# Changing a nanobody against ThiS, variant by variant

The nanobody covers a β-sheet face and neighboring loops of the thiamine biosynthesis protein ThiS, from unclassified Candidatus Omnitrophota. This surface offers a hydrophobic patch, an acidic side chain beside it, and backbone groups available for hydrogen bonding, especially along the strand leading into the glycine-rich tail.

Target sequence: MLSMKITVNGQEKVFESSLSLENLIENLSQNKDHVIAELNGNIIKSSKWLSTAISDGDAIELVTFVGGG

Starting nanobody: EVQLVESGGGVVQPGGSLRLSCAASGFTFSRHLMHWVRQAPGKGPEWVSSIGSGGGSTLYADSVKGRFTISRDNSKNTLYLQMNSLRPEDTALYYCARTGSGIYSIRSLIKALGYSSQGTLVTVSS

All structures and outcomes here are computed, not measured, with each effect resting on how a structure predictor scores the interface. Residues are numbered sequentially along each chain, without an antibody numbering scheme. Each variant is built on and compared with the best design so far, called the reference.

## G54R + S105D + R107S

In the starting binder, G54 makes a backbone hydrogen bond with target G41, while S105 and R107 only graze target V66 and G69, respectively. The three changes together are expected to help, and the variant becomes the reference.

R54 keeps the backbone bond and also packs against target G41. D105 remains peripheral, and S107 has no steady contact. The added packing may explain the gain, though no change is tested alone.

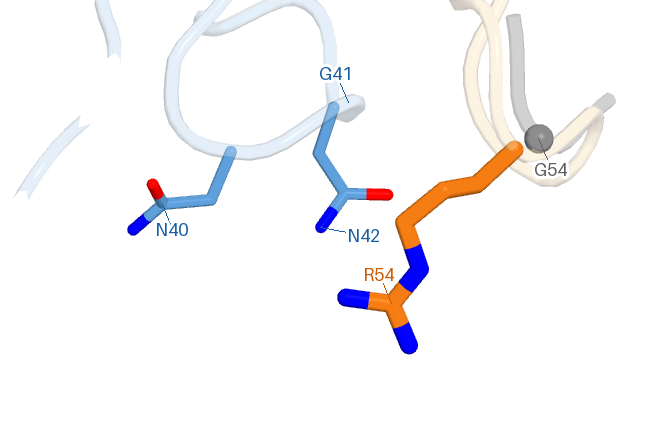
G54R is shown near target N40, G41 and N42, with the old side chain gray, the new one orange and target residues blue. These views use one predicted model apiece and draw its polar contacts as dashes; some don't hold up in repeat predictions, and the text doesn't count them.

## H35V + G102W

Binder H35 rests against target F65, and G102 pairs its backbone with target L62 and T64. The calculation strongly disfavors this variant, so the reference stays.

The complex cannot be modelled reliably, leaving the new contacts unknown. Valine may fall short of target F65, or the rigid bulk of tryptophan may disturb the backbone pairing.

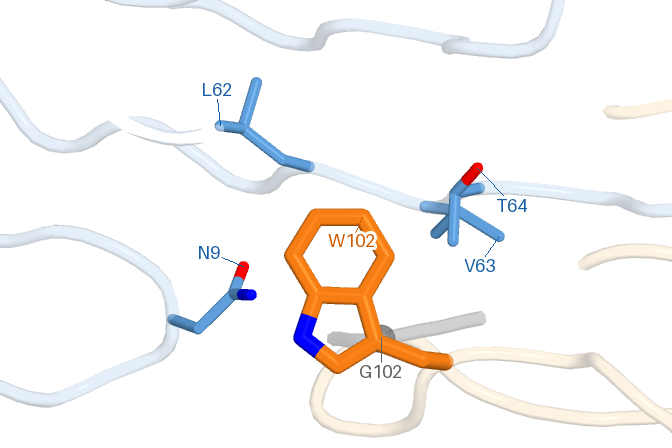
G102W is shown with target N9, L62, V63 and T64.

## R54G + I103G

Binder R54 bonds to and packs against target G41, while I103 lies against target V66. Replacing both with glycine gives a poorer predicted binder, which is set aside.

No dependable pose emerges. Glycine removes side-chain packing and makes a loop more flexible, and either effect could contribute.

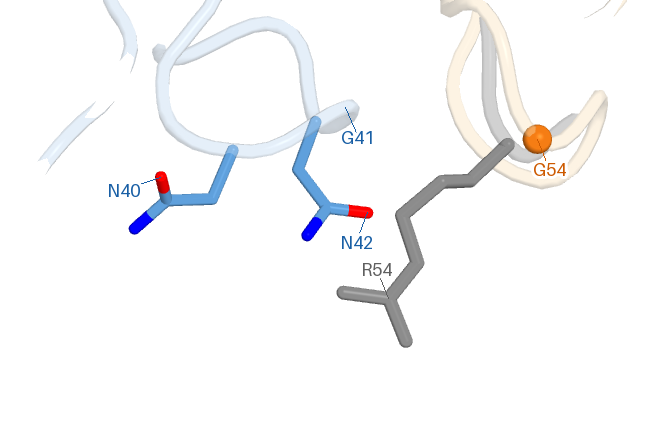
R54G is shown beside target N40, G41 and N42.

## T58E + I106L

Binder T58 brushes target K45, and I106 shares a backbone hydrogen bond with target V66. This pair is favored by the calculation and carried forward.

L106 retains the bond and adds packing against target F65, suggesting that leucine's shape reaches the ring more easily. E58 is opposite in charge to target K45, but their contact stays marginal, with no salt bridge.

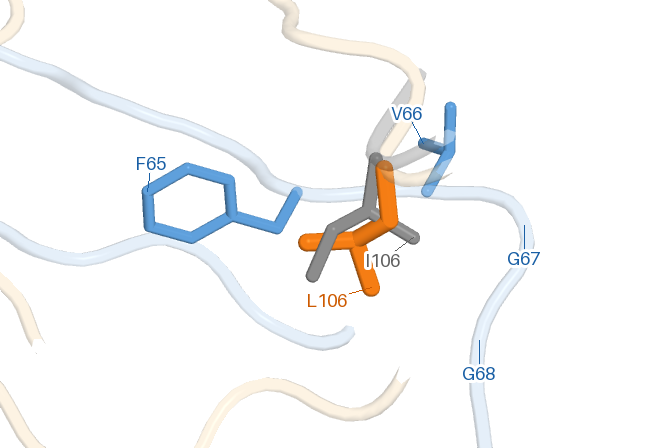
I106L is shown with target F65, V66, G67 and G68.

## S53K + G55A

Binder S53 hydrogen-bonds to target E38 and the backbone of G41, while G55 just reaches target N42. The changes are expected to hurt, and neither is kept.

K53 preserves the backbone bonds, adds packing and forms a salt bridge with target E38, while A55 makes no lasting contact. These contacts do not explain the loss, a reminder that a new charge pair need not improve a design.

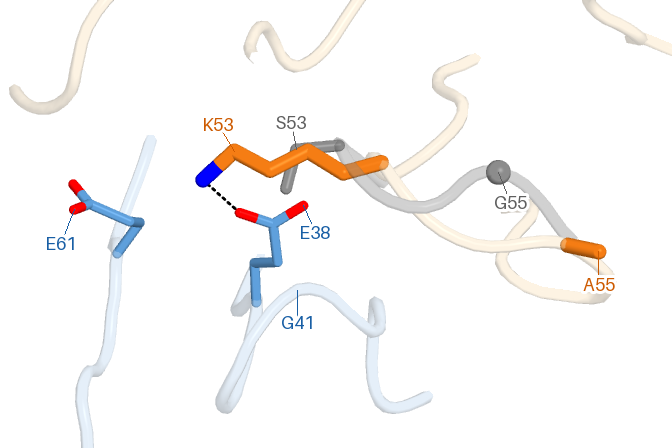
S53K + G55A is shown with target E38, G41 and E61.

## R54G + I103G + L106I

In the reference, R54 engages target G41 and now also bonds to the backbone of N40. Binder I103 meets target V66, and L106 contacts both F65 and V66. The variant is far inferior by the score and is dropped.

G54 keeps only its backbone bond, G103 scarcely reaches target N9, and I106 touches target V66 without the hydrogen bond or the F65 contact. Although binder T99 gains packing on target V63, the losses across two loops probably outweigh it.

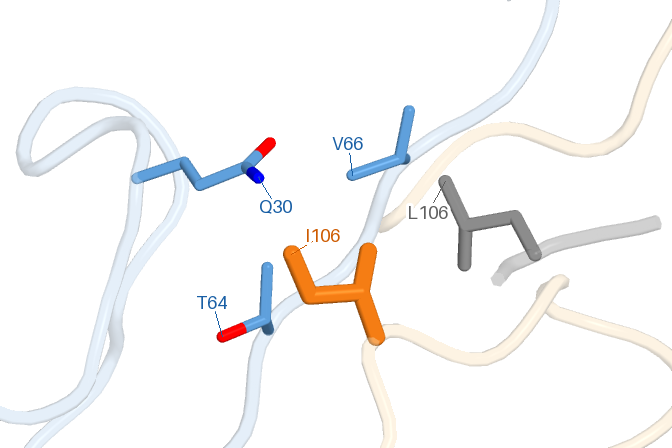
L106I is shown with target Q30, T64 and V66, with the old binder laid onto the new pose.

## S50E + L59Q

Binder S50 lightly touches target I36, I43 and F65, and L59 packs against target I36, I43 and K45. The result is expected to be a much weaker binder, leaving the reference in place.

Its placement on the target is uncertain. Both changes bring strongly polar groups toward a hydrophobic patch, where they would probably shed water without finding good partners.

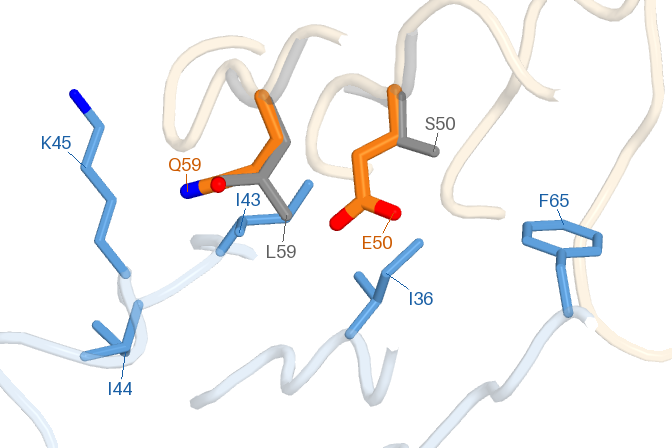
S50E + L59Q is laid onto the earlier design's pose, beside target I36, I43, K45 and F65.

## S53Y + S57W

Binder S53 bonds with target E38 and G41. Binder S57 sits against target N42 and I43 and hydrogen-bonds to the I43 backbone. Aromatic residues at these positions are expected to hurt greatly, and the variant is discarded.

The prediction settles on no trustworthy arrangement. The serines appear to make close polar contacts that large rings cannot reproduce.

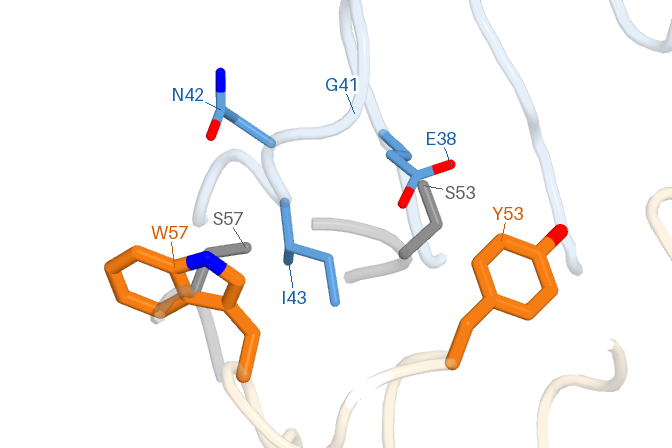
S53Y + S57W is shown with target E38, G41, N42 and I43.

## S101R + I103V

Binder S101 contacts target N9, and I103 contacts target V66. By the score, this variant is inferior, so it is not retained.

R101 still packs against target N9, and V103 touches target T64 as well as V66. The contacts offer no clear reason for the decline.

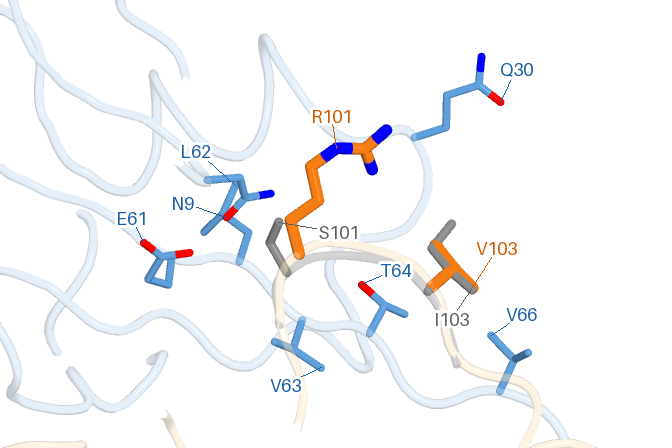
S101R + I103V is shown amid target residues including N9, T64 and V66.

## S57P + G100D + Y104R

Binder S57 bonds to the backbone of target I43, and G100 grazes target V63. Binder Y104 covers target V63 and F65 while pairing its backbone with T64 and V66. The calculation disfavors the combination, and the reference stands.

P57 loses the hydrogen bond and most of the packing, while D100 stays marginal. R104 holds the backbone bonds and the F65 contact but loses target V63. The missing serine hydroxyl and reduced hydrophobic coverage are both plausible causes.

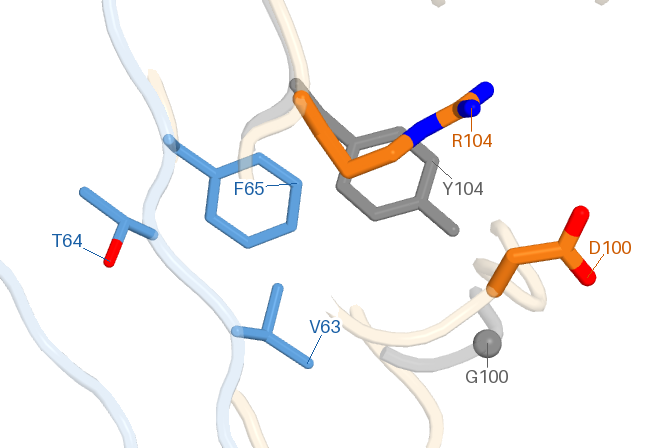
G100D + Y104R is shown with target V63, T64 and F65.

## G52L + Y104H + D105E

Binder G52 lies just within reach of target E38, G41 and I43. Binder Y104 engages the target strand from V63 to V66, and D105 skims target V66 and G67. This is a far poorer predicted binder and goes no further.

Without a reliable pose, any explanation is tentative. Leucine may crowd the space around binder position 52, and histidine offers less hydrophobic surface than tyrosine.

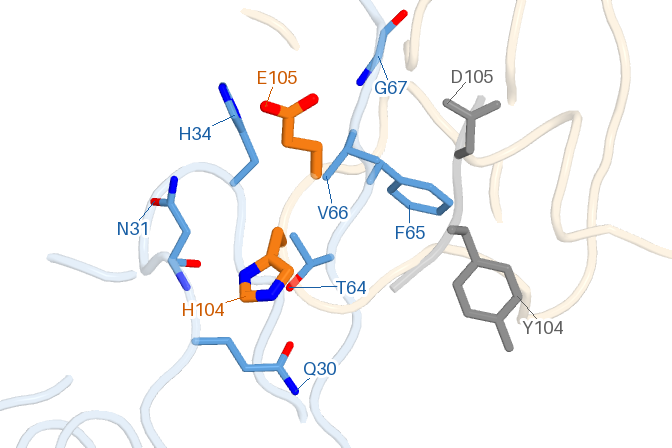
Y104H + D105E is laid onto the earlier design's pose, near target residues including T64, F65, V66 and G67.

## R54G + E58T

Both changes restore starting residues. Binder R54 contacts target N40 and G41, whereas E58 hardly meets target K45. The reversal is expected to hurt, so R54 and E58 remain.

G54 retains the backbone bond with target G41 but loses the packing and the N40 bond. T58 is as peripheral as E58. This points toward the arginine as the larger contributor, although a charge effect from E58 cannot be excluded.

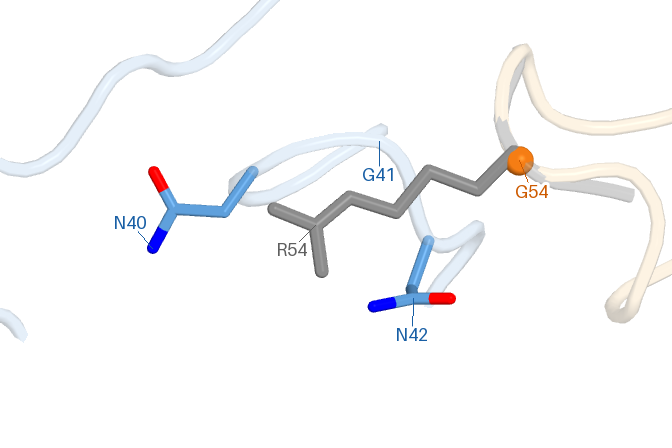
R54G is shown next to target N40, G41 and N42.

## S57L + L106Y

Binder S57 nestles against target N42 and I43, and L106 packs against target F65 while bonding to V66. The variant is heavily disfavored by the calculation and is left behind.

Its pose is too uncertain to read contacts from. Leucine cannot supply serine's side-chain hydrogen bond, and tyrosine may be too large beside target F65.

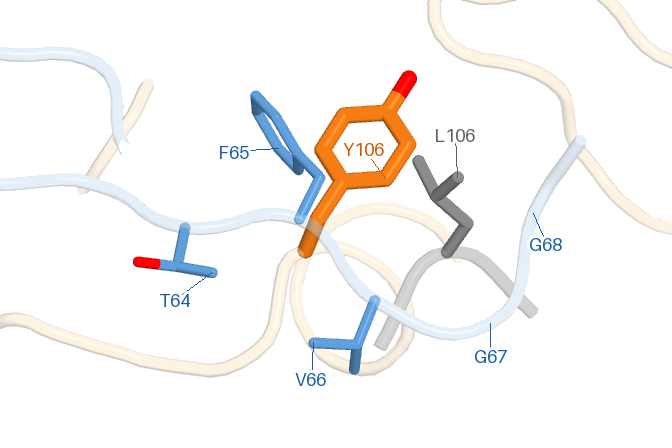
L106Y is laid onto the earlier design's pose, alongside target T64 through G68.

## S57T + G100H + D105I

Binder S57 contacts target N42 and I43. Binder G100 has only a glancing contact with target V63, as does D105 with V66 and G67. The score is essentially unchanged, and the reference is kept.

T57 reproduces serine's packing and hydrogen bond, probably because it too has a small side chain with a hydroxyl. H100 brushes target E61. New packing of I105 on target V66 and of binder T99 on target V63 brings no net benefit.

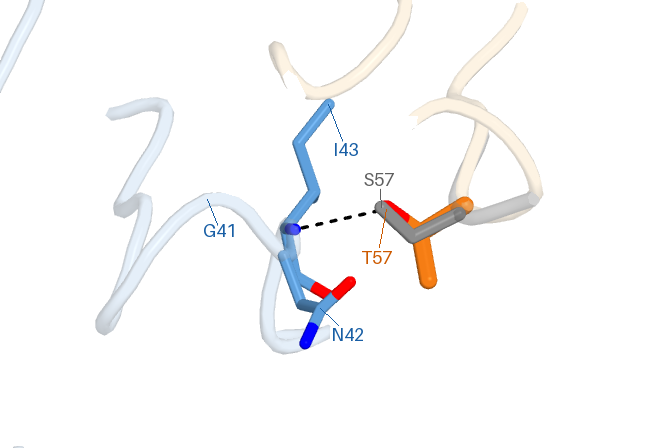
S57T is shown with target G41, N42 and I43.

## L33M + G102R

Binder L33 lies against target E38 and I43, and G102 makes backbone bonds with target L62 and T64. The variant is expected to be a stronger binder and becomes the reference.

M33 extends the packing to target I36 and V63. R102 gives up the L62 bond, keeps the T64 bond, and reaches target L28 with both packing and a hydrogen bond. Elsewhere, binder T99 gains target V63, and S101 loses target N9. Both new side chains are long and flexible, which may let them follow the surface to additional partners.

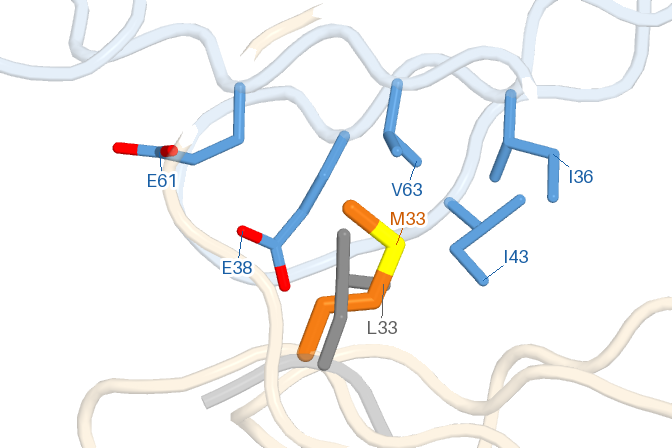
L33M is shown with target I36, E38, I43, E61 and V63.

## T99W + R102Y

Binder T99 packs against target V63 and F65, while R102 engages target L28 and T64. These changes are expected to hurt substantially and are not adopted.

W99 reaches the same partners as threonine, but Y102 has no stable contact. Binder I103 shifts from target V66 to T64, P45 loses its packing on target G68, and L59 loses target K45. Such scattered effects suggest that the bulky rings unsettle the wider fit.

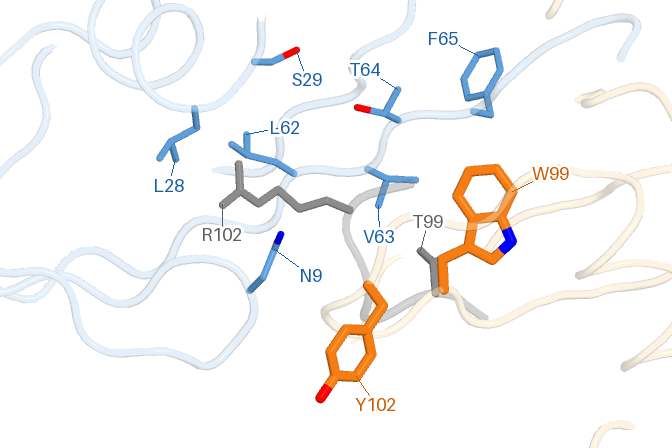
T99W + R102Y is shown with target residues including L28, V63, T64 and F65.

## L59I + R102M

Binder L59 touches target I36, I43 and K45, and R102 hydrogen-bonds to target L28 and T64. The pair yields a better predicted binder, which takes over as the reference.

I59 keeps both target isoleucines but lets go of K45. M102 retains the T64 bond and L28 packing, losing the L28 hydrogen bond while adding packing on target N9. Binder M33 gains target E61, and P45 loses its packing on G68. Methionine may offer arginine's reach without the cost of partly burying a charge, though I59 could also contribute.

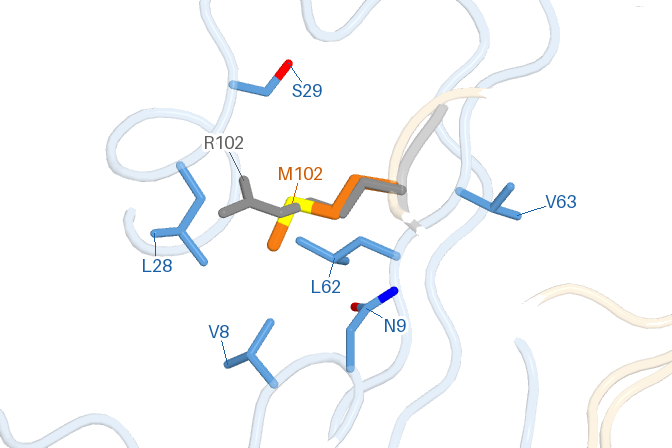
R102M is shown with target V8, N9, L28, S29, L62 and V63.

## The final design

The last variant is the best overall. It carries L33M + G54R + T58E + L59I + G102M + S105D + I106L + R107S, is far superior to the start by the score, and has a confidently predicted interface.

Final nanobody: EVQLVESGGGVVQPGGSLRLSCAASGFTFSRHMMHWVRQAPGKGPEWVSSIGSRGGSEIYADSVKGRFTISRDNSKNTLYLQMNSLRPEDTALYYCARTGSMIYDLSSLIKALGYSSQGTLVTVSS

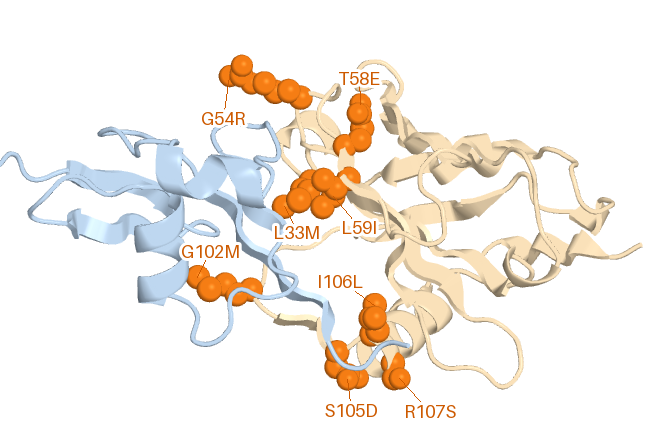
The whole final complex is shown with the target pale blue, the binder pale orange and side chains that differ from the start as orange spheres.

## What this target wants from a binder

The predictions favor hydrophobic coverage supported by backbone pairing. Binder H35, W47, T99, Y104, L106 and L109 surround target F65, while M33 and I59 cover target I36 and I43. The backbones of binder M102, Y104 and L106 bond to the target strand at T64 and V66, with binder I103 packed against V66.

Along the target stretch from E38 to I43, the favored designs keep small hydroxyl-bearing residues: serine at binder position 53, and serine or threonine at 57. Arginine at 54 adds contact with this loop. Elsewhere in the binder, the predictions favor flexible methionines at 33 and 102, an aliphatic residue at 59, tyrosine at 104 and leucine at 106.

Disfavored designs put large rings at binder positions 53, 57, 99, 102 or 106, strongly polar groups at 50 and 59, or glycine at 54 and 103. Because every variant combines changes, these preferences for individual positions remain inferences.